# Antibody Fv design against an Aliarcobacter winged helix-turn-helix protein

The target is a winged helix-turn-helix domain-containing protein from Aliarcobacter, possibly just one domain of it. The site spans helices and adjoining loops, mixing aromatic and charged side chains.

Target sequence: MKSKRSKSQKAQIKEWLEDGLEIDFWKAVEYFKCRSLPQRVEELRKEGLKIKTKYEDGTRCATYYLEKEANAK

Starting Fv: VH: EVQLVESGGGLVQPGGSLRLSCAASGFTFRDSEMNWVRQAPGKGLEWVSYILPGPSMKYYADSVKGRFTISRDNAKNSLYLQMNSLRAEDTAVYYCARKPGLKGGGRLNDDSDYWGQGTLVTVSS VL: DIVMTQSPLSLPVTPGEPASISCRSSQSLLFFNGINFLDWYLQKPGQSPQLLIYLASNRFSGVPDRFSGSGSGTDFTLKISRVEAEDVGVYYCMQSYDGRTFGQGTRLEIK

A model of the two together, with the target as the first chain:
């Protein structure tokens, strides 16, 4: 039951990123019905998350992921 | 080829417990949304639960919330459904299903939509 | 919860003739980017369900051209331009806008 979740879209995206997963517009729409992924990412950056941006080959769609410490690489 | 094979069904008393398993192969399991869907004898399909690739993100139908727990083991390519406090209305064939993810432009991934063959759960005195 | 209502629930058809199945949702499935989160499935006798149409109008791989989906918002239609014997089974619409909800199913039979 999505409509009865206690977590905000920002919190869900944060949890996704902290699980080591990458997110783009389509995943944000599909899983969280998020309208403005760049805005949620900016809010999380202001909270201290080290979110990087990359662009997949041939796309204009940003993909966001957390920068990991050396032992994560 | 993609395969989903459910197991763990059987006869159980009301109030009892069962654990269903689904063994997956032929696709990148850890990147997939996984679902349990059930079908009572002679009835239509009913969604039960799904779990995202972020495995802490789990969702349940109201009819099973608090009694059923979905989980996944990405190392074993396995999906689970722990069913507690079973009731007669939980009697159904339980399907494991993979929902294809979206790509840019609203197209599906190359991955296929797949359902297992189902496992029967009967809750009866 | 989003309620999905199908009609008709039973659809006897003559082979070679068209068929049309309606699906209505209790709230809009249209996201602001133009996507409708509505899929169509077929469950043939004795088989597991299989995907036919995704996001209202996109035919899944391997699905014959005689199947088409249309509609937006709350009203959706699955059409079969020329029914064949292999099309027998129960058709379900499913929303994935908020949770997942199936319609009651439409049983298509050859008469």
């Amino acid at each position: 039951m999505k409509s009865k979740r206690s977590k905000s879209q920002k919190a869900q995206i944060k949890e996704w990123l902290e699980d080591g997963l990458e997110i783009d517009f389509w995943k944000a729409v599909e899983y969280f019905k998020c309208r403005s992924l760049p805005q949620r990412v900016e809010e999380l950056r202001k909270e201290g998350l080290k979110i990087k941006t990359k662009y997949e080959d041939g796309t204009r769609c940003a993909t966001y992921y957390l920068e990991k410490e050396a032992n994560a690489k | 080829e993609v395969q989903l094979v459910e197991s763990g069904g059987g006869l159980v008393q009301p109030g009892g417990s069962l654990r269903l398993s689904c063994a997956a192969s032929g696709f990148t399991f850890r990147d997939s949304e996984m679902n349990w869907v059930r079908q009572a004898p002679g009835k239509g399909l009913e969604w039960v639960s799904y779990i995202l690739p972020g495995p802490s993100m789990k969702y349940y139908a109201d009819s099973v919330k608090g009694r059923f727990t979905i989980s996944r083991d990405n190392a074993k390519n396995s999906l689970y459904l722990q069913m507690n406090s079973l009731r007669a209305e939980d009697t159904a064939v339980y399907y494991c299903a993979r929902k294809p993810g979206l790509k840019g432009g609203g197209r599906l991934n190359d991955d296929s939509d797949y359902w297992g063959q189902g496992t029967l759960v009967t809750v009866s005195s | 919860d989003i309620v999905m209502t199908q009609s008709p629930l039973s659809l006897p058809v003559t082979p070679g003739e068209p068929a049309s199945i309606s699906c209505r949702s209790s709230q809009s499935l249209l996201f602001f980017n133009g996507i409708n989160f509505l899929d169509w499935y077929l469950q043939k006798p004795g088989q597991s369900p299989q995907l036919l149409i995704y996001l209202a109008s996109n035919r899944f791989s391997g699905v014959p051209d005689r199947f088409s989906g249309s509609g937006s918002g709350t009203d959706f239609t699955l059409k079969i331009s020329r029914v064949e014997a292999e099309d027998v089974g129960v058709y379900y619409c499913m929303q994935s806008y908020d949770g997942r909800t199936f319609g009651q199913g439409t049983r298509l039979e050859i008469k």

Nothing here was measured: all structures and outcomes came from computational prediction. Residues are numbered sequentially along each chain, without an antibody numbering scheme. Each variant was compared with its parent, the best design up to that point.

## 1. Light F37M

The outcome of light F37M was a loss of predicted binding. Phe37, in CDR-L1, had rested against target Val29 and Lys33. Methionine made no lasting contact, and the backbone hydrogen bond from light Ser96 to target Lys33 disappeared. A flexible chain probably could not replace the ring's broad face. Phe37 stayed.

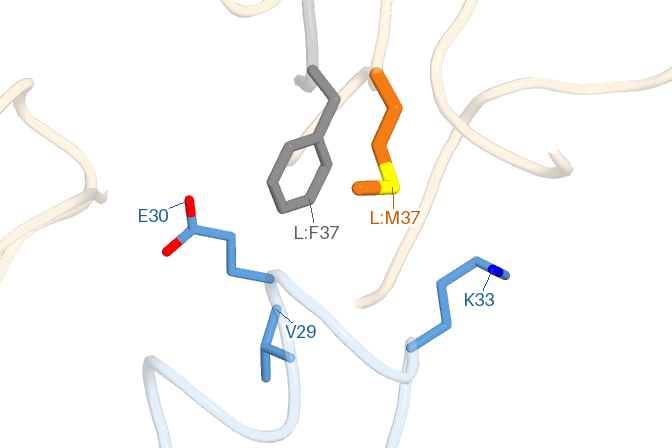
Light F37M beside target Val29, Glu30 and Lys33, with the old side chain gray, the new one orange and target residues blue. Each close-up shows one of several predicted models, with close polar atoms joined by dashes; only those that persist from model to model count as bonds in the text.

## 2. Heavy G105P and light F32I

The predicted effect of heavy G105P with light F32I was favorable. In CDR-H3, proline lay against target Trp26, which glycine had only grazed. In CDR-L1, isoleucine kept Phe32's contact with target Arg35 and added Phe25 and Val29, while light Phe37 gained target Glu30. Both changes plausibly improved nonpolar packing, but neither was tested alone. Both were carried forward.

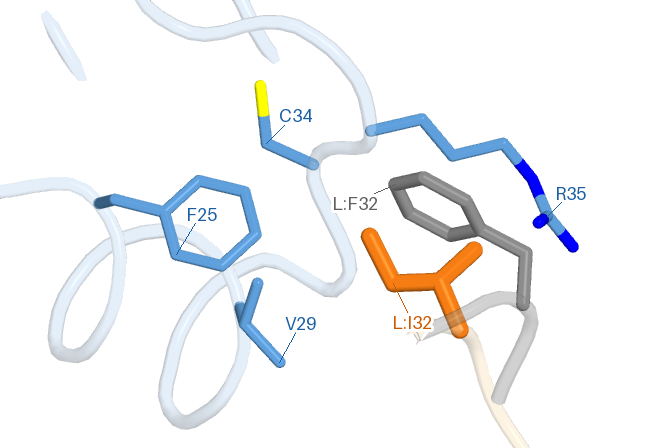
Light F32I with target Phe25, Val29, Cys34 and Arg35.

## 3. Light F37L

With light F37L, the binder was predicted to hold the target less tightly. Leucine lost the ring's contacts with target Glu30 and Lys33, and light Tyr97 stopped packing against that lysine. A new salt bridge between heavy Lys103 and target Glu56 did not compensate. Hydrophobicity alone seemed insufficient here, and the change was dropped.

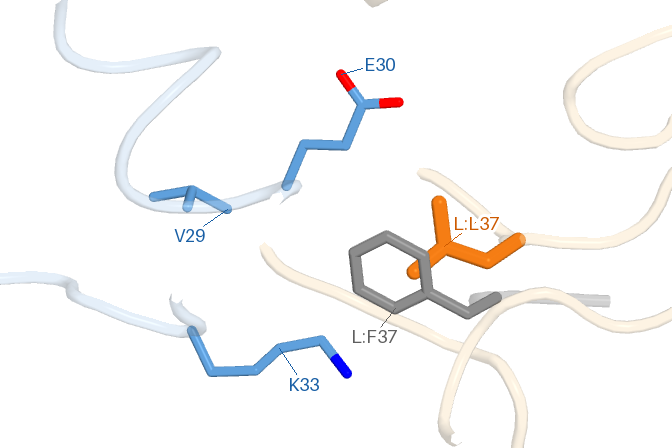
Light F37L with target Val29, Glu30 and Lys33.

## 4. Light Y97L

The light Y97L variant was modelled as an equivalent binder to its parent. In CDR-L3, leucine still leaned on target Lys33 but lacked Tyr97's backbone hydrogen bond to it, suggesting that neither the bond nor the ring mattered much. Tyr97 stayed.

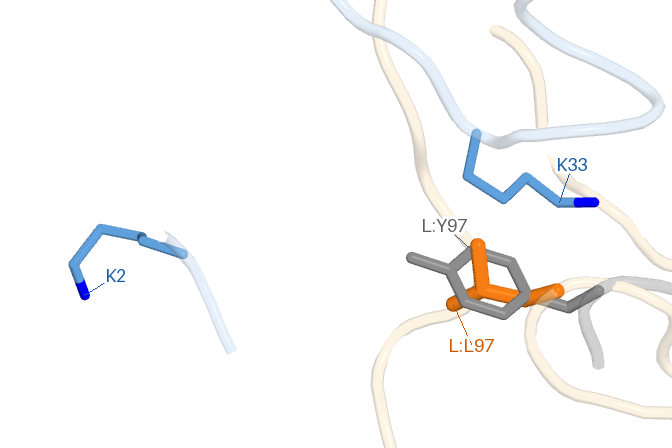
Light Y97L with target Lys2 and Lys33.

## 5. Light F31I

For light F31I, the computed verdict was an improved binder. Phe31, in CDR-L1, had touched target Val29, Lys33 and Arg35. Isoleucine gave up Val29, kept the others and added a backbone hydrogen bond to Arg35, perhaps because a smaller side chain let the loop settle closer. Elsewhere, light Ile32 reached target Trp26, heavy Tyr59 met target Lys4, and light Tyr97 formed a backbone hydrogen bond to target Arg5. This variant became the parent.

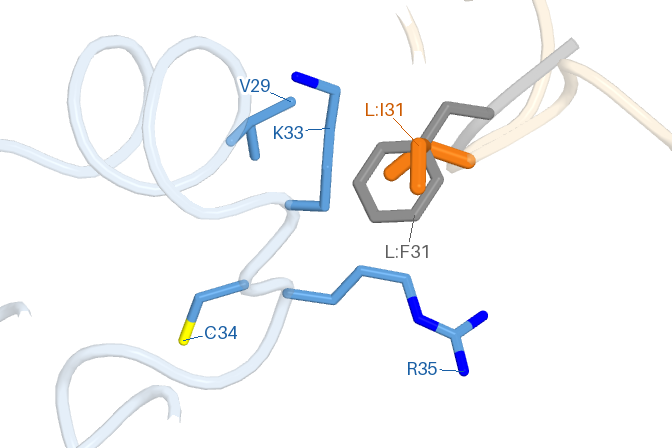
Light F31I with target Val29, Lys33, Cys34 and Arg35.

## 6. Heavy G54L

According to the prediction, heavy G54L made the binder better at holding the target. Gly54, in CDR-H2, had only skimmed target Trp16, Asp19 and Leu21. Leucine settled against Glu15, Trp16 and Asp19, probably filling vacant space along that helix. Light Ile31 also reached target Val29. The gain came despite heavy Leu52 losing target Phe32, and target Lys4 losing both heavy Tyr59 and a salt bridge with heavy Asp62. Leu54 was carried forward.

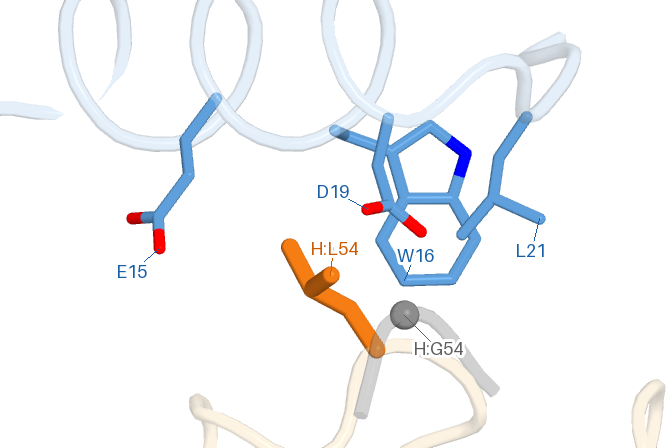
Heavy G54L with target Glu15, Trp16, Asp19 and Leu21.

## 7. Light F37E

Light F37E resulted in a loss of predicted binding. Glutamate hardly reached target Val29, Glu30 and Lys33, all of which phenylalanine had covered, and light Ile31 lost its packing against target Arg35. No salt bridge to Lys33 appeared, and a negative charge near Glu30 may have been unwelcome. Phe37 stayed.

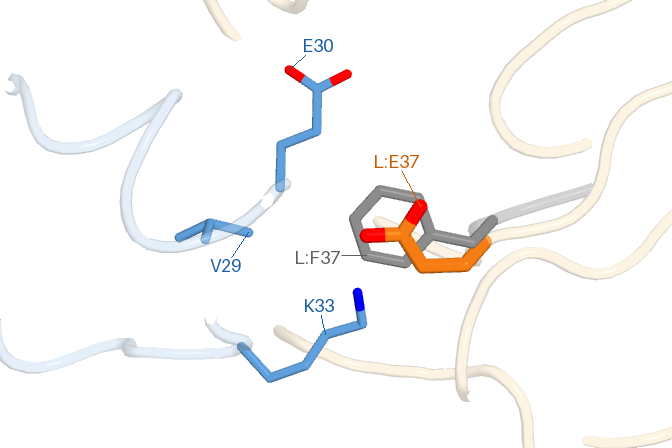
Light F37E with target Val29, Glu30 and Lys33.

## 8. Heavy G106T

The computed effect of heavy G106T was neutral. Neither glycine nor threonine made sustained contact with the target from this CDR-H3 position, so the added side chain apparently had nothing to engage. It was not kept.

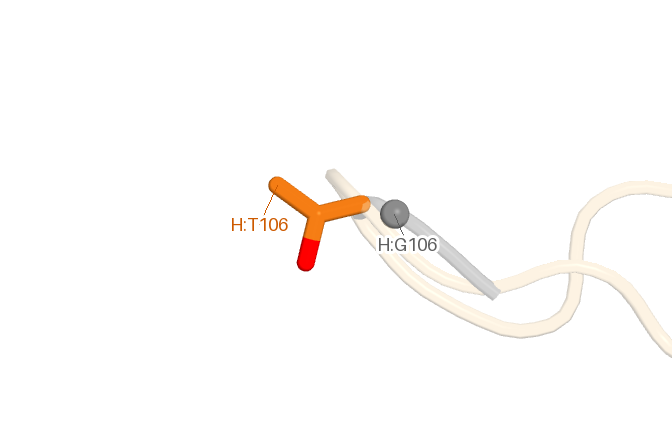
Heavy G106T, with no target residue close enough to draw.

## 9. Heavy L54F

With heavy L54F, the binder was predicted to bind far less tightly. Phenylalanine kept target Asp19 and picked up Leu21, but lost leucine's contacts with Glu15 and Trp16. The rigid ring probably could not fit where the branched chain had sat. Leu54 stayed.

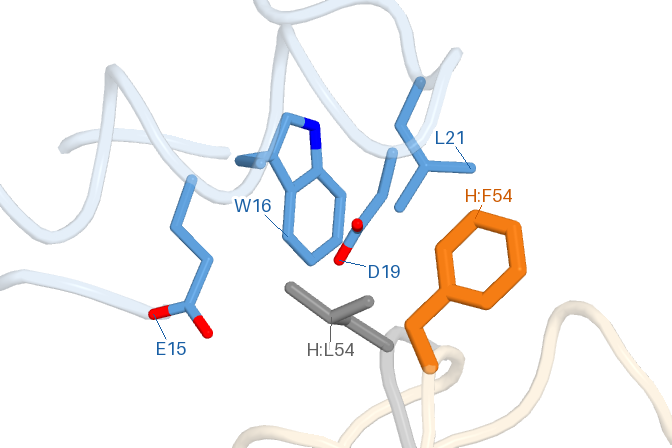
Heavy L54F with target Glu15, Trp16, Asp19 and Leu21.

## 10. Light S96T

The light S96T variant matched its parent in predicted binding. Serine and threonine alike only brushed target Lys33 from CDR-L3, so the extra methyl group seemed to add nothing. Ser96 stayed.

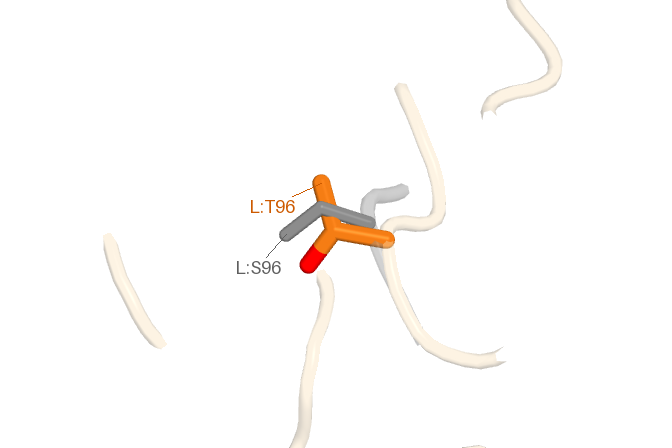
Light S96T, with no target residue near enough to show.

## 11. Heavy L102W

For heavy L102W, the computed verdict was an equivalent binder. Tryptophan preserved this CDR-H3 position's packing against target Trp26 and Glu30 and its backbone hydrogen bond to Glu30, and also reached Val29. Leucine apparently already supplied what was useful, and it was retained.

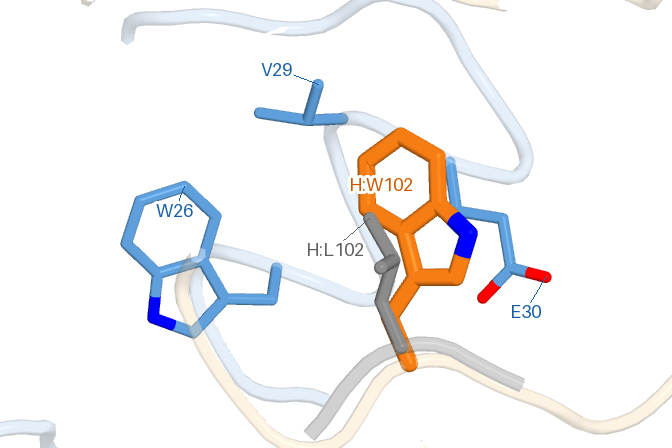
Heavy L102W with target Trp26, Val29 and Glu30.

## 12. Light Y97H

According to the prediction, light Y97H left the binder no better or worse. In this parent Tyr97 only grazed target Lys33, and the smaller, more polar histidine did likewise. The parent was unchanged.

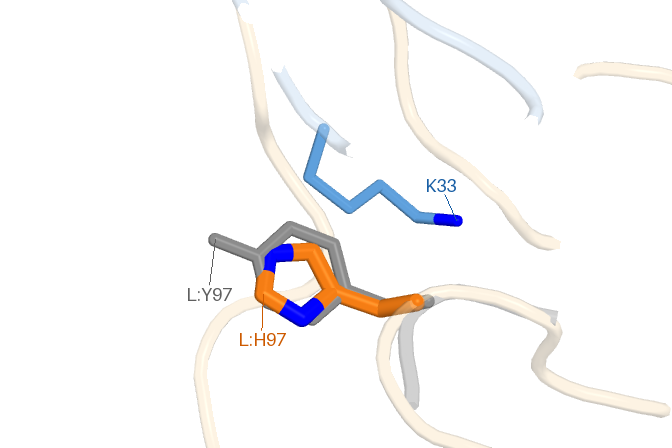
Light Y97H with target Lys33.

## 13. Light Y97F

The outcome of light Y97F was no real change in predicted binding. Contact with target Lys33 remained marginal, suggesting that the tyrosine hydroxyl contributed little. Tyr97 stayed.

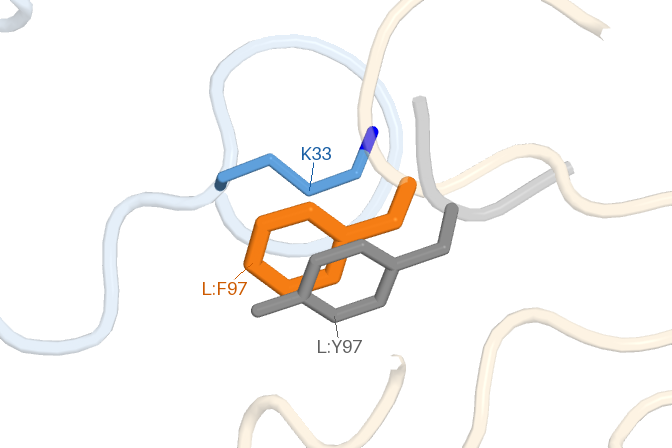
Light Y97F with target Lys33.

## 14. Light F37Y

The modelled effect of light F37Y was detrimental. Tyrosine hydrogen-bonded to the backbone of target Val29 and Glu30 and still lay against Val29, but lost phenylalanine's packing with Glu30 and Lys33. Light Tyr97 gained packing and a backbone hydrogen bond with target Lys33, while heavy Met57 lost target Trp16. The hydroxyl may have displaced the ring: like every other replacement here, tyrosine failed to cover Lys33. Phe37 stayed.

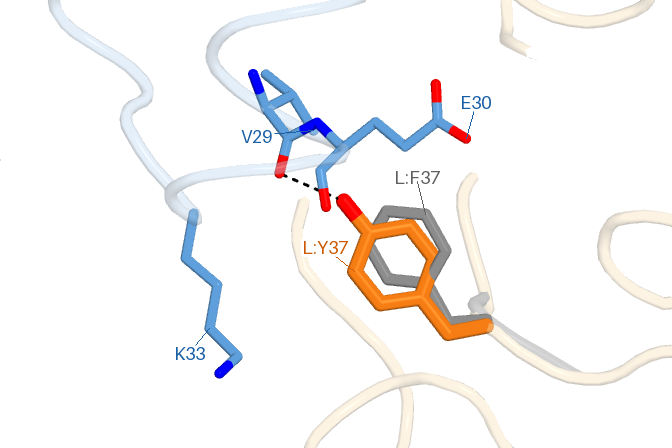
Light F37Y with target Val29, Glu30 and Lys33.

## 15. Heavy G101R

With heavy G101R, the binder was expected to bind about as tightly. Gly101, in CDR-H3, had scarcely met target Glu30. Arginine lay against target Lys27 and Tyr31, but its positive charge beside Lys27 may have offset that packing. The change was dropped.

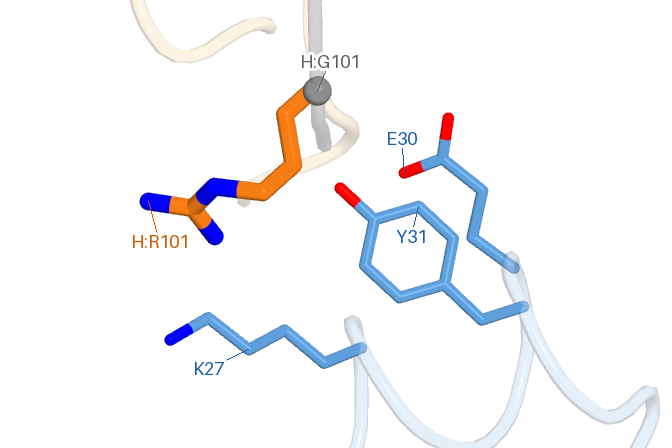
Heavy G101R with target Lys27, Glu30 and Tyr31.

## 16. Light I31F and light S96T

The variant combining light I31F and S96T was predicted to be equivalent to its parent. Phe31 kept Ile31's packing with target Val29, Lys33 and Arg35 and added Cys34, but lost the backbone hydrogen bond to Arg35. Light Thr96 and Tyr97 both gained backbone hydrogen bonds to target Lys33, possibly compensating. Isoleucine's earlier advantage may therefore depend on the surrounding sequence. Neither change was kept.

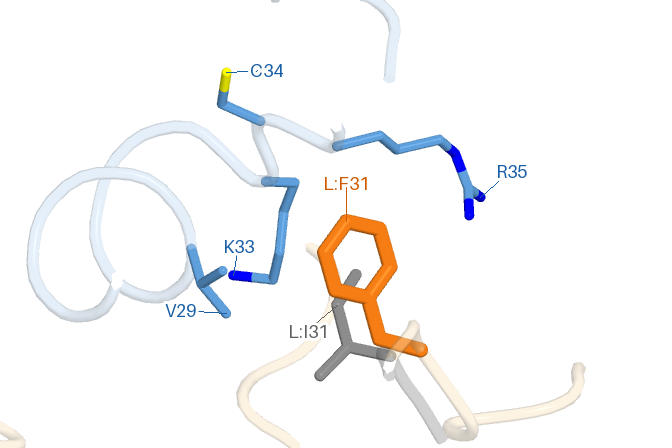
Light I31F with target Val29, Lys33, Cys34 and Arg35.

## 17. Heavy P53F and light Y97S

For heavy P53F with light Y97S, the computed verdict was a severely impaired binder. Pro53, in CDR-H2, had sat against target Trp16 and Tyr31; phenylalanine kept Trp16 but traded Tyr31 for Leu21. Heavy Leu102 also lost target Trp26. Ser97, like tyrosine, only skimmed target Lys33. Tolerance of other changes at light 97 made the loss of proline's compact, loop-stiffening ring the likelier cause, though neither change was isolated. Both were dropped.

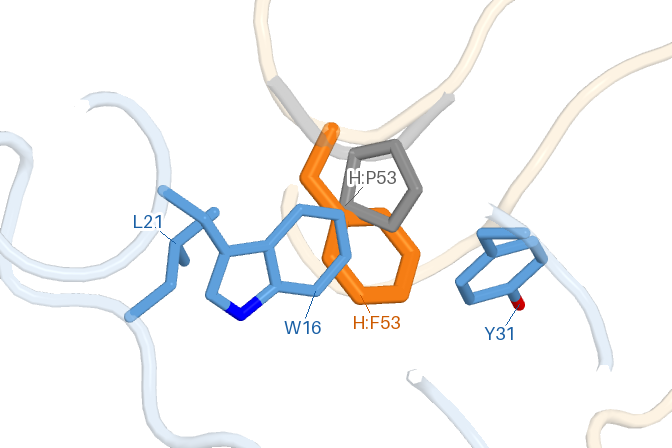
Heavy P53F with target Trp16, Leu21 and Tyr31.

## The best design and what the target favors

The best design was variant 6, carrying heavy G54L and G105P and light F31I and F32I. Its predicted binding was far better than that of the starting Fv, and its interface was modelled with confidence.

Final Fv: VH: EVQLVESGGGLVQPGGSLRLSCAASGFTFRDSEMNWVRQAPGKGLEWVSYILPLPSMKYYADSVKGRFTISRDNAKNSLYLQMNSLRAEDTAVYYCARKPGLKGPGRLNDDSDYWGQGTLVTVSS VL: DIVMTQSPLSLPVTPGEPASISCRSSQSLLIINGINFLDWYLQKPGQSPQLLIYLASNRFSGVPDRFSGSGSGTDFTLKISRVEAEDVGVYYCMQSYDGRTFGQGTRLEIK

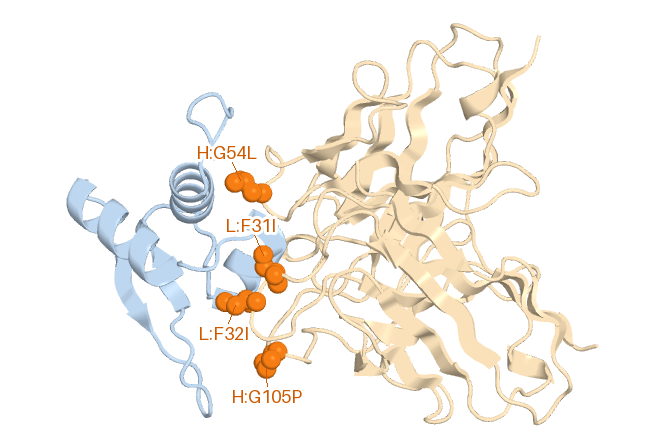
The whole final complex, with the target pale blue, the binder pale orange and side chains that differ from the start as orange spheres.

The predictions favored compact nonpolar side chains around target Trp16, supplied by heavy Leu52, Pro53, Leu54 and Met57, with heavy Ser56 hydrogen-bonding to target Glu15. Leucine at heavy 54 outperformed both glycine and phenylalanine.

Target Trp26 was covered by heavy Leu102, heavy Pro105 and light Ile35. Target Glu30 formed a backbone hydrogen bond with heavy Leu102 and a salt bridge with heavy Lys99. Across target Phe25, Val29, Lys33 and Arg35, the predictions favored phenylalanine at light 37, with isoleucines at light 31 and 32, although the support for those isoleucines was less clear-cut. Light 96 and 97 and heavy 101, 102 and 106 tolerated the single changes tried without gaining from them.

The predictions argued against replacing light Phe37, even with tyrosine, and against a bulky ring at heavy 54 or, less certainly, heavy 53. They also gave no reason to trade well-fitted packing for extra hydrogen bonds or salt bridges.